# Fitting a helical minibinder to molybdenum cofactor guanylyltransferase

The starting design is a 74-residue minibinder that lays its first and third helices against molybdenum cofactor guanylyltransferase from Hyphomicrobiales.

Target sequence: MRQGNHAGDFKGVARLPRMPLICRMTKFAGLILAGGRSSRMGGTPKALVELAGATLLQRAVDALAPQVGDLAVSLPPGLDVPDLALAVVRDEASTFEGPLAGVAAGLARASALSPRPTHLLTVPVDLPFLPGELAERLAAGIDGPDTIVFAAGPGGRAPLCALWPLSAAPRLSAFLAGAERRVGAFLAGERTGSVVFAPVGIGGRTVDPFFNINTPADLAEAAGLIGAGRPWSSRRAESGPAQ

Starting binder: SDVDEFEEYMRYVLRIFKEHAEEEGTEHAKKGYREMKKLFREFREKKKKGEMDEDEMLMFYFRILRLWNEYIAQ

Here is the predicted structure of the unmutated complex.
């Protein structure tokens, strides 16, 4: 830390200086949420939908793997992803429904890890524009050992893009033993924080970083945004317009 | 020890808040420095009482991160 840092050079520093101890102390597990009721787009599992040459699952892995110590994915019952190098969280005998069932299973898995993480970072698989350093920014919303911190963007809250303390596991299990399944209903009884993320610029447009893909039109919009972000000369070099 | 190493980290961050407040001169920046000093005092008191373990250090780190984002990174 003291190496290379000068007292007079701190103006404009965007990130808190880090040291090896801090890296060891921040112990987050990660979970990509690809199961539940909205896990398909037409006949295709969302995890396997391709955007700009990569599946949505691969894009989520690329975004999260650098930010967490252990990364798993919650898949729908019966879905196998060939050659997946991730631990899979599923319980085909589960009586729980909805996205919180995936979170509960992820918290249970995280609680069994050694060394045990302090929090689980969840992201839905259908968010192609996840902000960089999501974990660190959400961590700034932690104000106690039991605080759940979720993201918000221009389109509102993204409550499944969140840091969950492991202490939430028994409380979430108790909630899911009842009939209610809404994420907002669970969070209403919890200590929470939110972190607001600014719109991001893609292809000359401002975009909600938590834009989600639910329809073929959403997929086309996301693909168009990625293509528009390339330089004009690059687009011409790849192929002329067909029409 | 890890607690001593973390104390040195906090002293380093405190210097950044101090210098930022001196360079900017705003009340916002000065408040950031006051808050960071208060946090460091709280850490020192818990350390003196032997109440500083890895979980407590992690909570202090998150509180530093919050102050940083509010007063330095903006």
């Amino acid at each position: 830390m003291r190496q290379g840092n000068h007292a007079g050079d701190f103006k404009g520093v965007a990130r808190l200086p880090r040291m090896p101890l801090i890296c060891r102390m921040t112990k987050f597990a990660g979970l990509i949420l690809a199961g539940g009721r909205s896990s398909r787009m037409g006949g295709t599992p969302k995890a396997l939908v391709e955007l700009a040459g990569a599946t949505l699952l691969q894009r989520a892995v690329d975004a999260l793997a650098p930010q967490v110590g252990d990364l798993a994915v919650s898949l729908p019952p019966g879905l196998d992803v060939p050659d997946l190098a991730l631990a899979v969280v599923r319980d085909e005998a589960s009586t729980f429904e909805g996205p919180l069932a995936g979170v509960a299973a992820g918290l249970a898995r995280a609680s069994a890890l050694s060394p045990r993480p302090t929090h689980l970072l969840t992201v839905p698989v259908d968010l192609p524009f996840l902000p960089g350093e999501l974990a660190e920014r959400l961590a700034a919303g932690i104000d106690g050992p039991d605080t759940i911190v979720f993201a918000a963007g221009p389109g509102g809250r993204a409550p499944l893009c969140a840091l969950w303390p492991l202490s939430a596991a028994p409380r979430l299990s108790a909630f899911l033993a009842g009939a209610e399944r809404r994420v907002g209903a669970f969070l209403a009884g919890e200590r929470t924080g939110s972190v607001v993320f600014a719109p991001v610029g893609i292809g000359g447009r401002t975009v909600d970083p938590f834009f989600n893909i639910n329809t073929p039109a959403d997929l086309a919009e996301a693909a168009g945004l990625i293509g528009a972000g390339r330089p004009w000369s690059s687009r011409r070099a790849e192929s002329g317009p067909a029409q | 020890s890890d607690v001593d190493e973390f104390e040195e980290y906090m002293r380093y961050v405190l210097r950044i808040f101090k210098e930022h407040a001196e360079e900017e001169g705003t009340e916002h920046a000065k408040k950031g420095y006051r808050e960071m000093k208060k946090l460091f005092r709280e850490f020192r008191e818990k350390k003196k009482k032997g109440e500083m373990d890895e979980d407590e250090m992690l909570m202090f780190y998150f509180r530093i991160l919050r102050l940083w984002n509010e007063y330095i990174a903006q």

Helix 1 follows a stretch near the target's N terminus that includes Leu16, Pro17, Met19, Leu21 and Ile22. Helix 3 shares part of that stretch, crosses the target's Met25 and reaches a largely nonpolar patch around Phe28, Ala139, Ala140 and Ile142.

Nothing here is measured: the structures are predictions, and every effect on binding reflects how a model rates the interface. Each mutant carries two replacements and is compared with the parent, the best design up to that point.

## Helix 3 and the patch around the target's Ile142

What happens when the binder takes Glu54 to Pro and Phe62 to Ile? Predicted affinity is lower. In the parent, Glu54 rests against the target's Met25, and Phe62 against its Phe28, Ala139 and Ile142. Proline can disturb a helix, and isoleucine covers less surface than an aromatic ring. Either could be responsible, but the mutant cannot be placed reliably enough to see its new contacts.

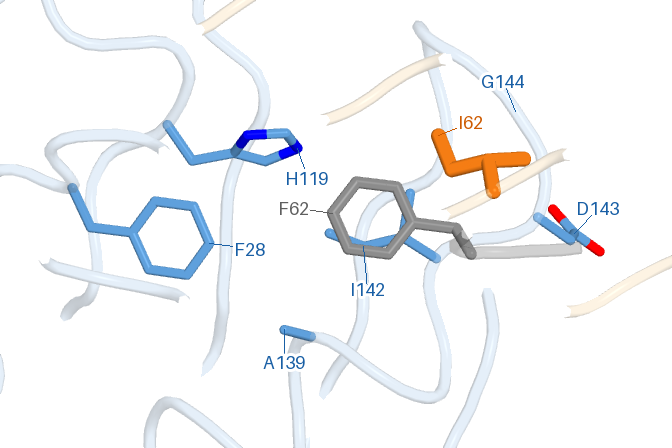
Phe62 to Ile is shown with the old side chain in gray, the new one in orange, and target residues including Phe28, Ala139 and Ile142 in blue. In every panel, a dashed line is a polar contact in that particular model; the description keeps to bonds found in a majority of the models.

How does the pairing of Glu23 to Gly and Arg66 to Tyr fare? It is inferior by the score. Both original residues only graze the target, Glu23 near its Ala7, Gly8 and Lys11, and Arg66 along Ala140 to Asp143. Such light contacts do not explain the loss, and the mutant's position is uncertain. Glycine may loosen helix 1, or tyrosine may suit the neighborhood of acidic Asp143 less well than arginine.

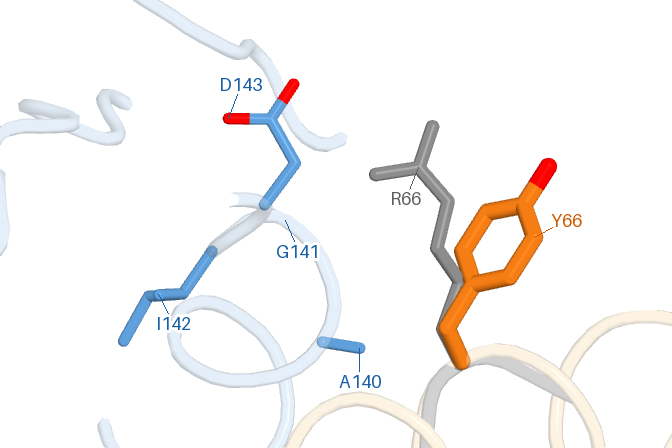
Arg66 to Tyr is overlaid on the parent's pose, beside the target's Ala140, Gly141, Ile142 and Asp143.

What about Tyr9 to Phe with Phe62 to Met? The modelled interaction gets weaker. Tyr9, on helix 1, lies against the target's Pro17, Met19 and Ile22 and forms a hydrogen bond to the Pro17 backbone. Phenylalanine lacks the hydroxyl for that bond, while methionine at 62 swaps a flat ring for a flexible chain. Without a dependable model of the complex, both remain possible causes.

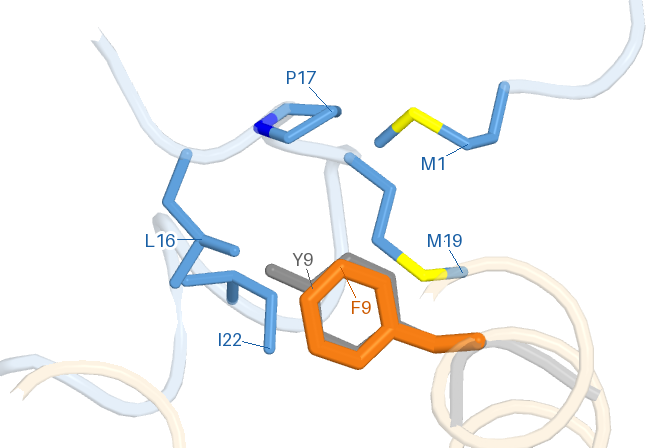
Tyr9 to Phe is superimposed on the parent's pose near the target's Pro17, Met19 and Ile22.

Where do Val13 to Ala and Phe62 to Val take the design? They lower its predicted affinity. The binder's Val13 touches the target's Leu16 in the parent, and both replacements remove nonpolar bulk, though the resulting fit is unresolved. Isoleucine, methionine and valine at 62 have now all appeared in losing mutants. That suggests the patch prefers a ring, although each comes with a second change.

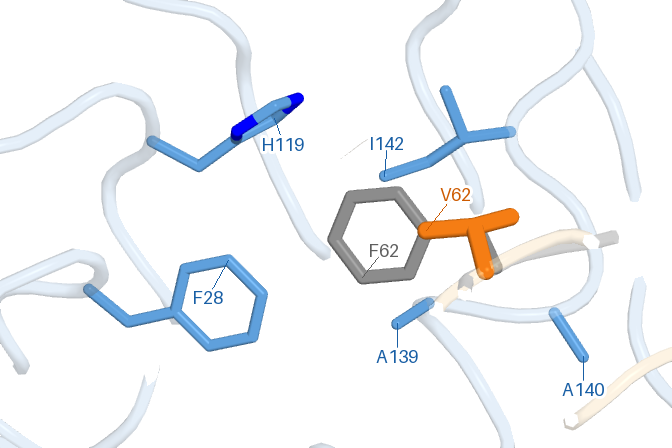
Phe62 to Val appears with the target's Phe28, His119, Ala139 and Ile142.

## Around the target's Leu21 to Met25 helix

What comes of Phe6 to Tyr together with Leu58 to Ile? Predicted affinity is about the same, so the parent stays. Tyr6 keeps the contact with the target's Ile22 but loses Leu21, and Ile58 keeps the target's Met25 and Thr118 but loses Thr26. Elsewhere, the binder's Asn69 settles against the target's Ala140. These chemically mild replacements seem to preserve enough of the packing.

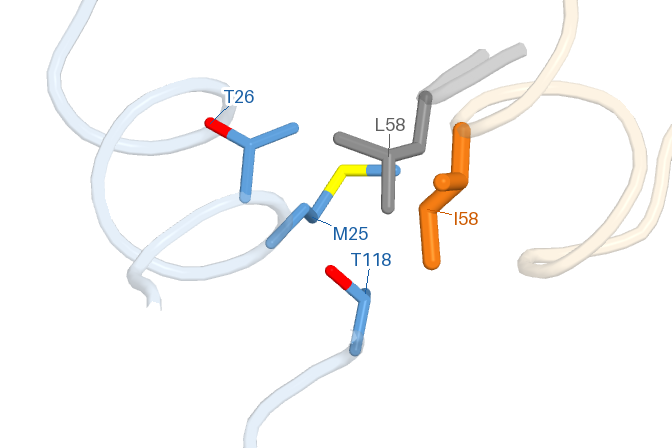
Leu58 to Ile is drawn beside the target's Met25, Thr26 and Thr118.

How does the binder respond to Asp2 to Glu and Glu23 to Arg? The mutant is roughly level by the score and is not kept. In the parent, Asp2 touches the target's Leu21 and forms a salt bridge with its Arg24. Glutamate retains the negative charge, and position 23 has little contact to lose. That could explain the tolerance, but the placement is too uncertain to say whether the bridge survives.

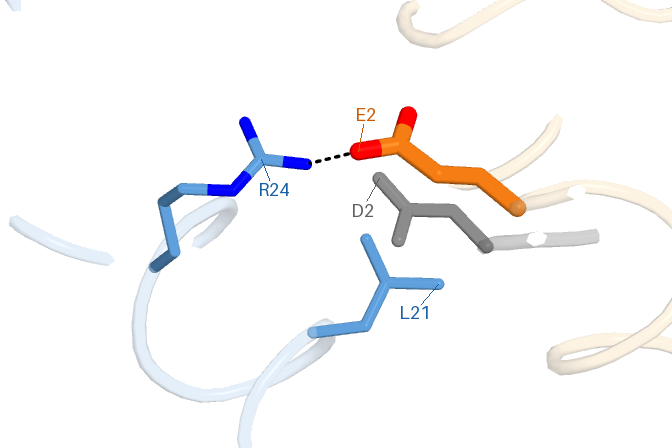
Asp2 to Glu is shown with the target's Leu21 and Arg24.

And if the replacements are Asp2 to Leu and Leu65 to Lys? The modelled interaction weakens, and no trustworthy arrangement emerges. Leucine at 2 cannot form the salt bridge. Leu65 normally sits among the target's Leu16, Glu136, Ala139 and Ala140, where burying a lysine's charge could be costly even with a glutamate nearby.

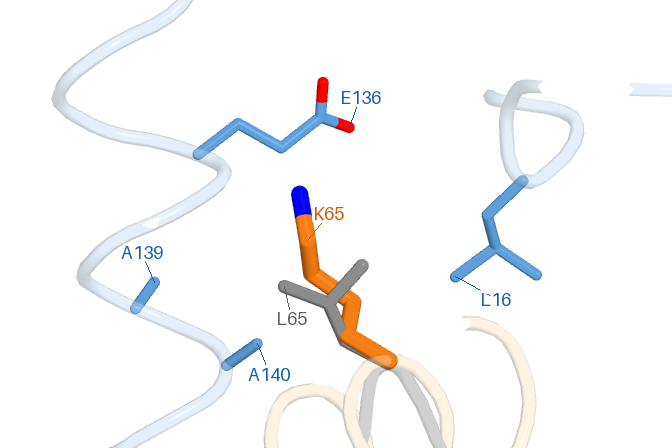
Leu65 to Lys is laid over the parent's pose among the target's Leu16, Glu136, Ala139 and Ala140.

## The surface around the target's Leu16 and Pro17

What is the effect of Tyr12 to Leu plus Tyr61 to Phe? By the score, this mutant is inferior. The parent's Tyr12 covers the target's Pro17, while Tyr61 meets its Leu16, Ile22 and Thr26. Aromatic rings often stack well on proline, so the lost ring at 12 may matter, as may the lost hydroxyl at 61. The new contacts cannot be read with confidence.

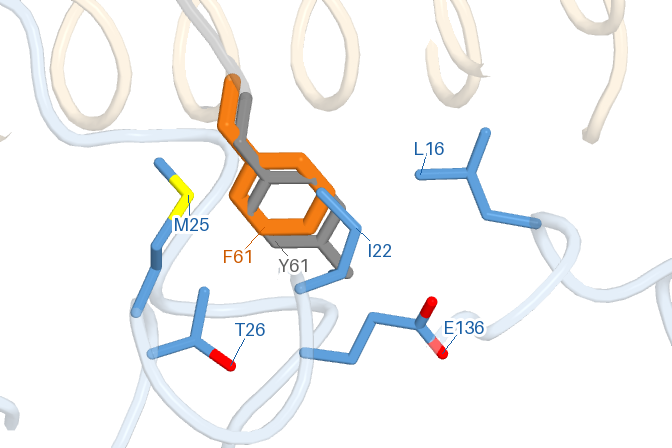
Tyr61 to Phe appears among the target's Leu16, Ile22, Thr26 and Glu136.

How do Trp68 to Val and Ile72 to Arg compare with the parent? Predicted affinity is essentially unchanged, and neither is carried forward. Trp68 spans the target's Val13, Arg15, Leu16 and Pro17, whereas Ile72 only brushes that same valine. The old contacts do not explain why so large a ring can go, and the mutant has no well-defined fit to show whether arginine compensates.

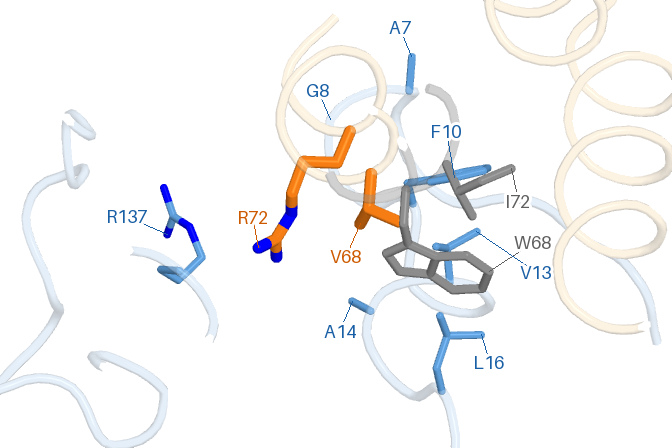
Trp68 to Val and Ile72 to Arg are shown with target residues including Phe10, Val13, Leu16 and Arg137.

What if Leu58 to Ile returns alongside Ile64 to Lys? This time the modelled interaction gets weaker. The parent's Ile64 lies against the target's Leu16, a poor partner for a charged group. Since Ile58 is tolerated in another pairing, lysine is the likelier cause, though it is not tested alone and the mutant's geometry is unclear.

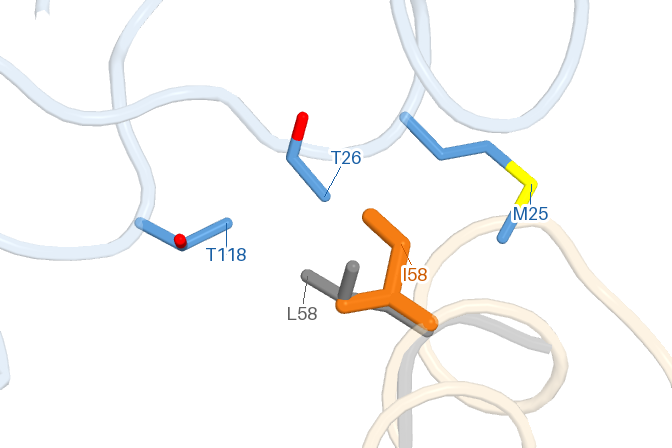
Leu58 to Ile is overlaid on the parent's pose next to the target's Met25, Thr26 and Thr118.

## Helix 1 along the target's Met19

How does Tyr9 to Val perform with Met59 to Val? Predicted affinity drops. Valine at 9 has neither tyrosine's reach nor a side-chain donor for the target's Pro17 backbone. Shortening Met59 could also cost its contacts with the target's Gly144 and Pro145, and valine generally favors helices less than methionine. These are inferences, as the mutant is not reliably positioned.

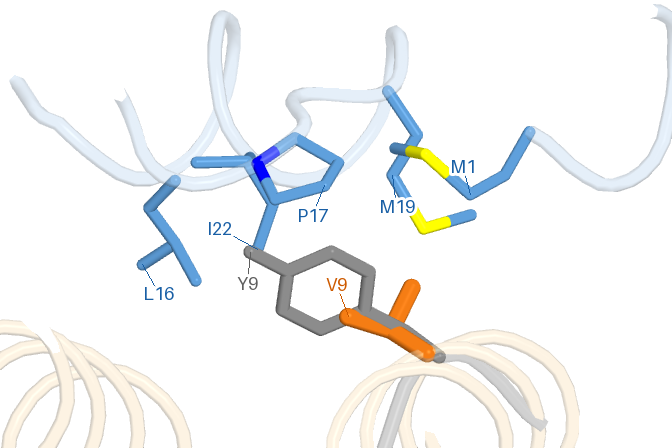
Tyr9 to Val is set onto the parent's pose beside the target's Pro17, Met19 and Ile22.

What follows from Glu5 to Met and Met57 to Lys? The result is inferior by the score. In the parent, Glu5 leans on the target's Met19 and Leu21, and Met57 on its Met25. Methionine at 5 looks compatible with those neighbors, while lysine at 57 brings charge to a nonpolar contact. The predicted complex is too uncertain to assign blame.

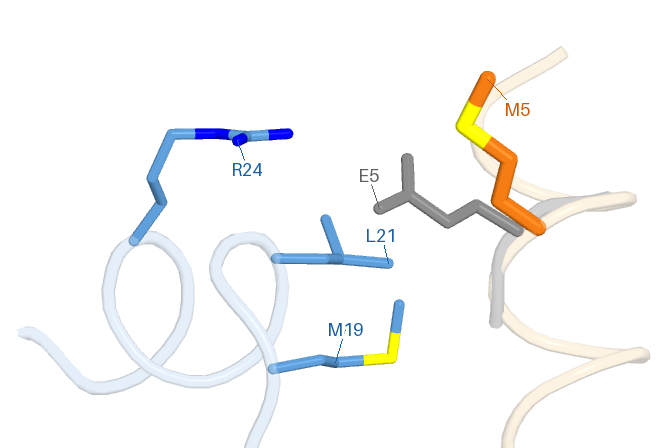
Glu5 to Met is superimposed on the parent's pose near the target's Met19, Leu21 and Arg24.

Does Tyr9 to Ile, combined with Arg15 to Glu, make a difference? It makes the modelled interaction weaker. The binder's Arg15 has no consistent target contact, which points toward the loss of the Tyr9 ring and hydrogen bond. Reversing a charge could still act indirectly, and the mutant's own contacts remain unresolved.

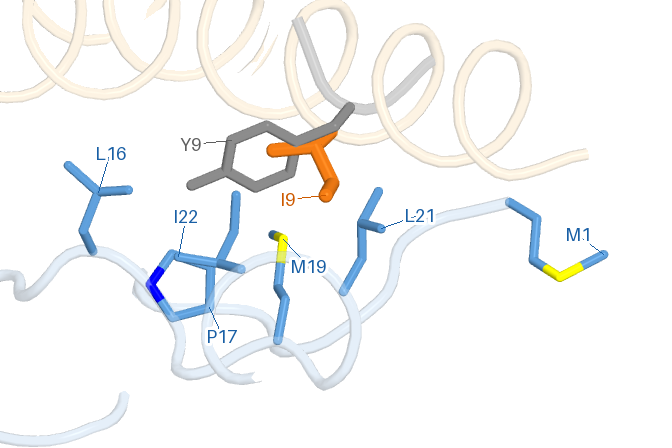
Tyr9 to Ile is drawn with the target's Leu16, Pro17, Met19 and Ile22.

## The target's Pro17 loop and Arg137 helix

What do Tyr9 to Trp and Asn69 to Phe do together? Predicted affinity is much higher, and this mutant becomes the parent. Trp9 keeps the hydrogen bond to the target's Pro17 backbone and the contacts with Met19 and Ile22, while its other packing shifts from Pro17 to Leu16. Like tyrosine, and unlike phenylalanine, valine or isoleucine, tryptophan combines a ring with a hydrogen bond donor.

On helix 3, Asn69 hardly reaches the target's Ala140, but Phe69 lies against Glu136, Arg137 and Ala140, plausibly using the nonpolar stems of the two charged residues. The binder's Met59 loses touch with the target's Pro145. Either new ring, or both, could drive the gain.

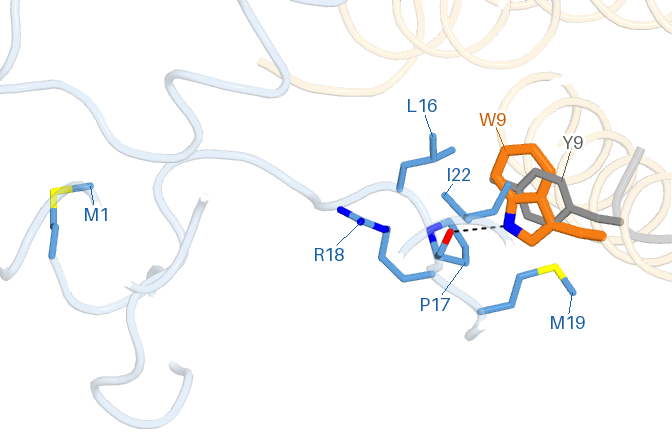
Tyr9 to Trp appears beside the target's Leu16, Pro17, Met19 and Ile22.

How does this parent respond to Val13 to Ile and Gln74 to Pro? The modelled interaction gets stronger, and both replacements are kept. The binder's Ile13, one carbon larger than valine, retains the target's Leu16 and adds Pro17. Where Gln74 only skims the target's Val13 and Arg137, Pro74 and its neighbor Ala73 both form backbone hydrogen bonds to Arg137. Proline may steady the tail, though its share cannot be separated from that of Ile13.

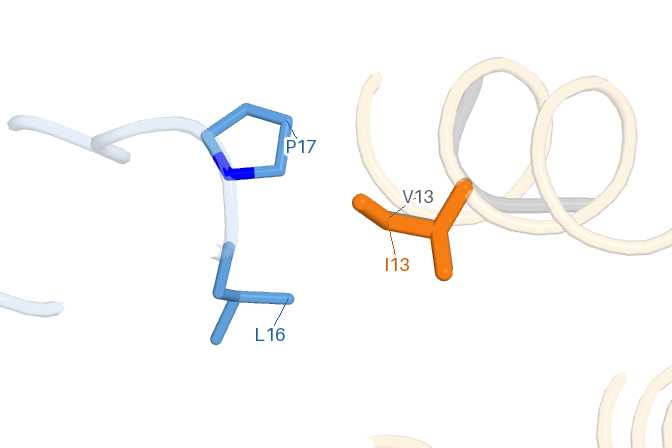
The binder's Val13 to Ile is shown against the target's Leu16 and Pro17.

## The whole interface

The best design carries Tyr9 to Trp, Val13 to Ile, Asn69 to Phe and Gln74 to Pro. Its predicted affinity is far higher than that of the starting design, and its interface is modelled with confidence.

Final binder: SDVDEFEEWMRYILRIFKEHAEEEGTEHAKKGYREMKKLFREFREKKKKGEMDEDEMLMFYFRILRLWFEYIAP

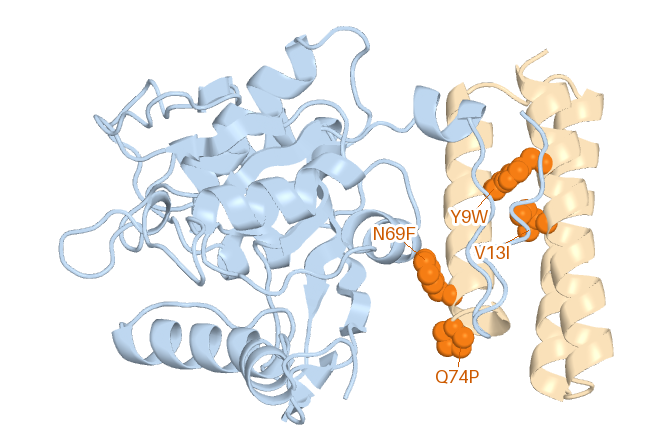
The final complex shows the target in pale blue and the binder in pale orange, with side chains that differ from the start as orange spheres.

On helix 1, the predictions favor generous nonpolar coverage of the target's Leu16, Pro17 and Met19, supplied by Trp9, Tyr12 and Ile13. Position 9 seems to prefer a large ring bearing a donor, although the hydrogen bond to Pro17 is not evident in the final model.

On helix 3, they favor keeping Tyr61, Phe62 and Leu65, which span the target from Leu16 and Ile22 to Phe28, Ala139 and Ile142. They also favor a ring at 69 against the target's Glu136, Arg137 and Ala140, and a tail whose backbone can meet Arg137. The binder's Trp68 appears more negotiable than its broad contact suggests.

The replacements to avoid are those that shrink positions 9 or 62, or put lysine at the nonpolar positions 57, 64 or 65. Proline or glycine within the helices also warrants caution. All of these preferences are inferred from paired changes, so they are best used as guides for further testing.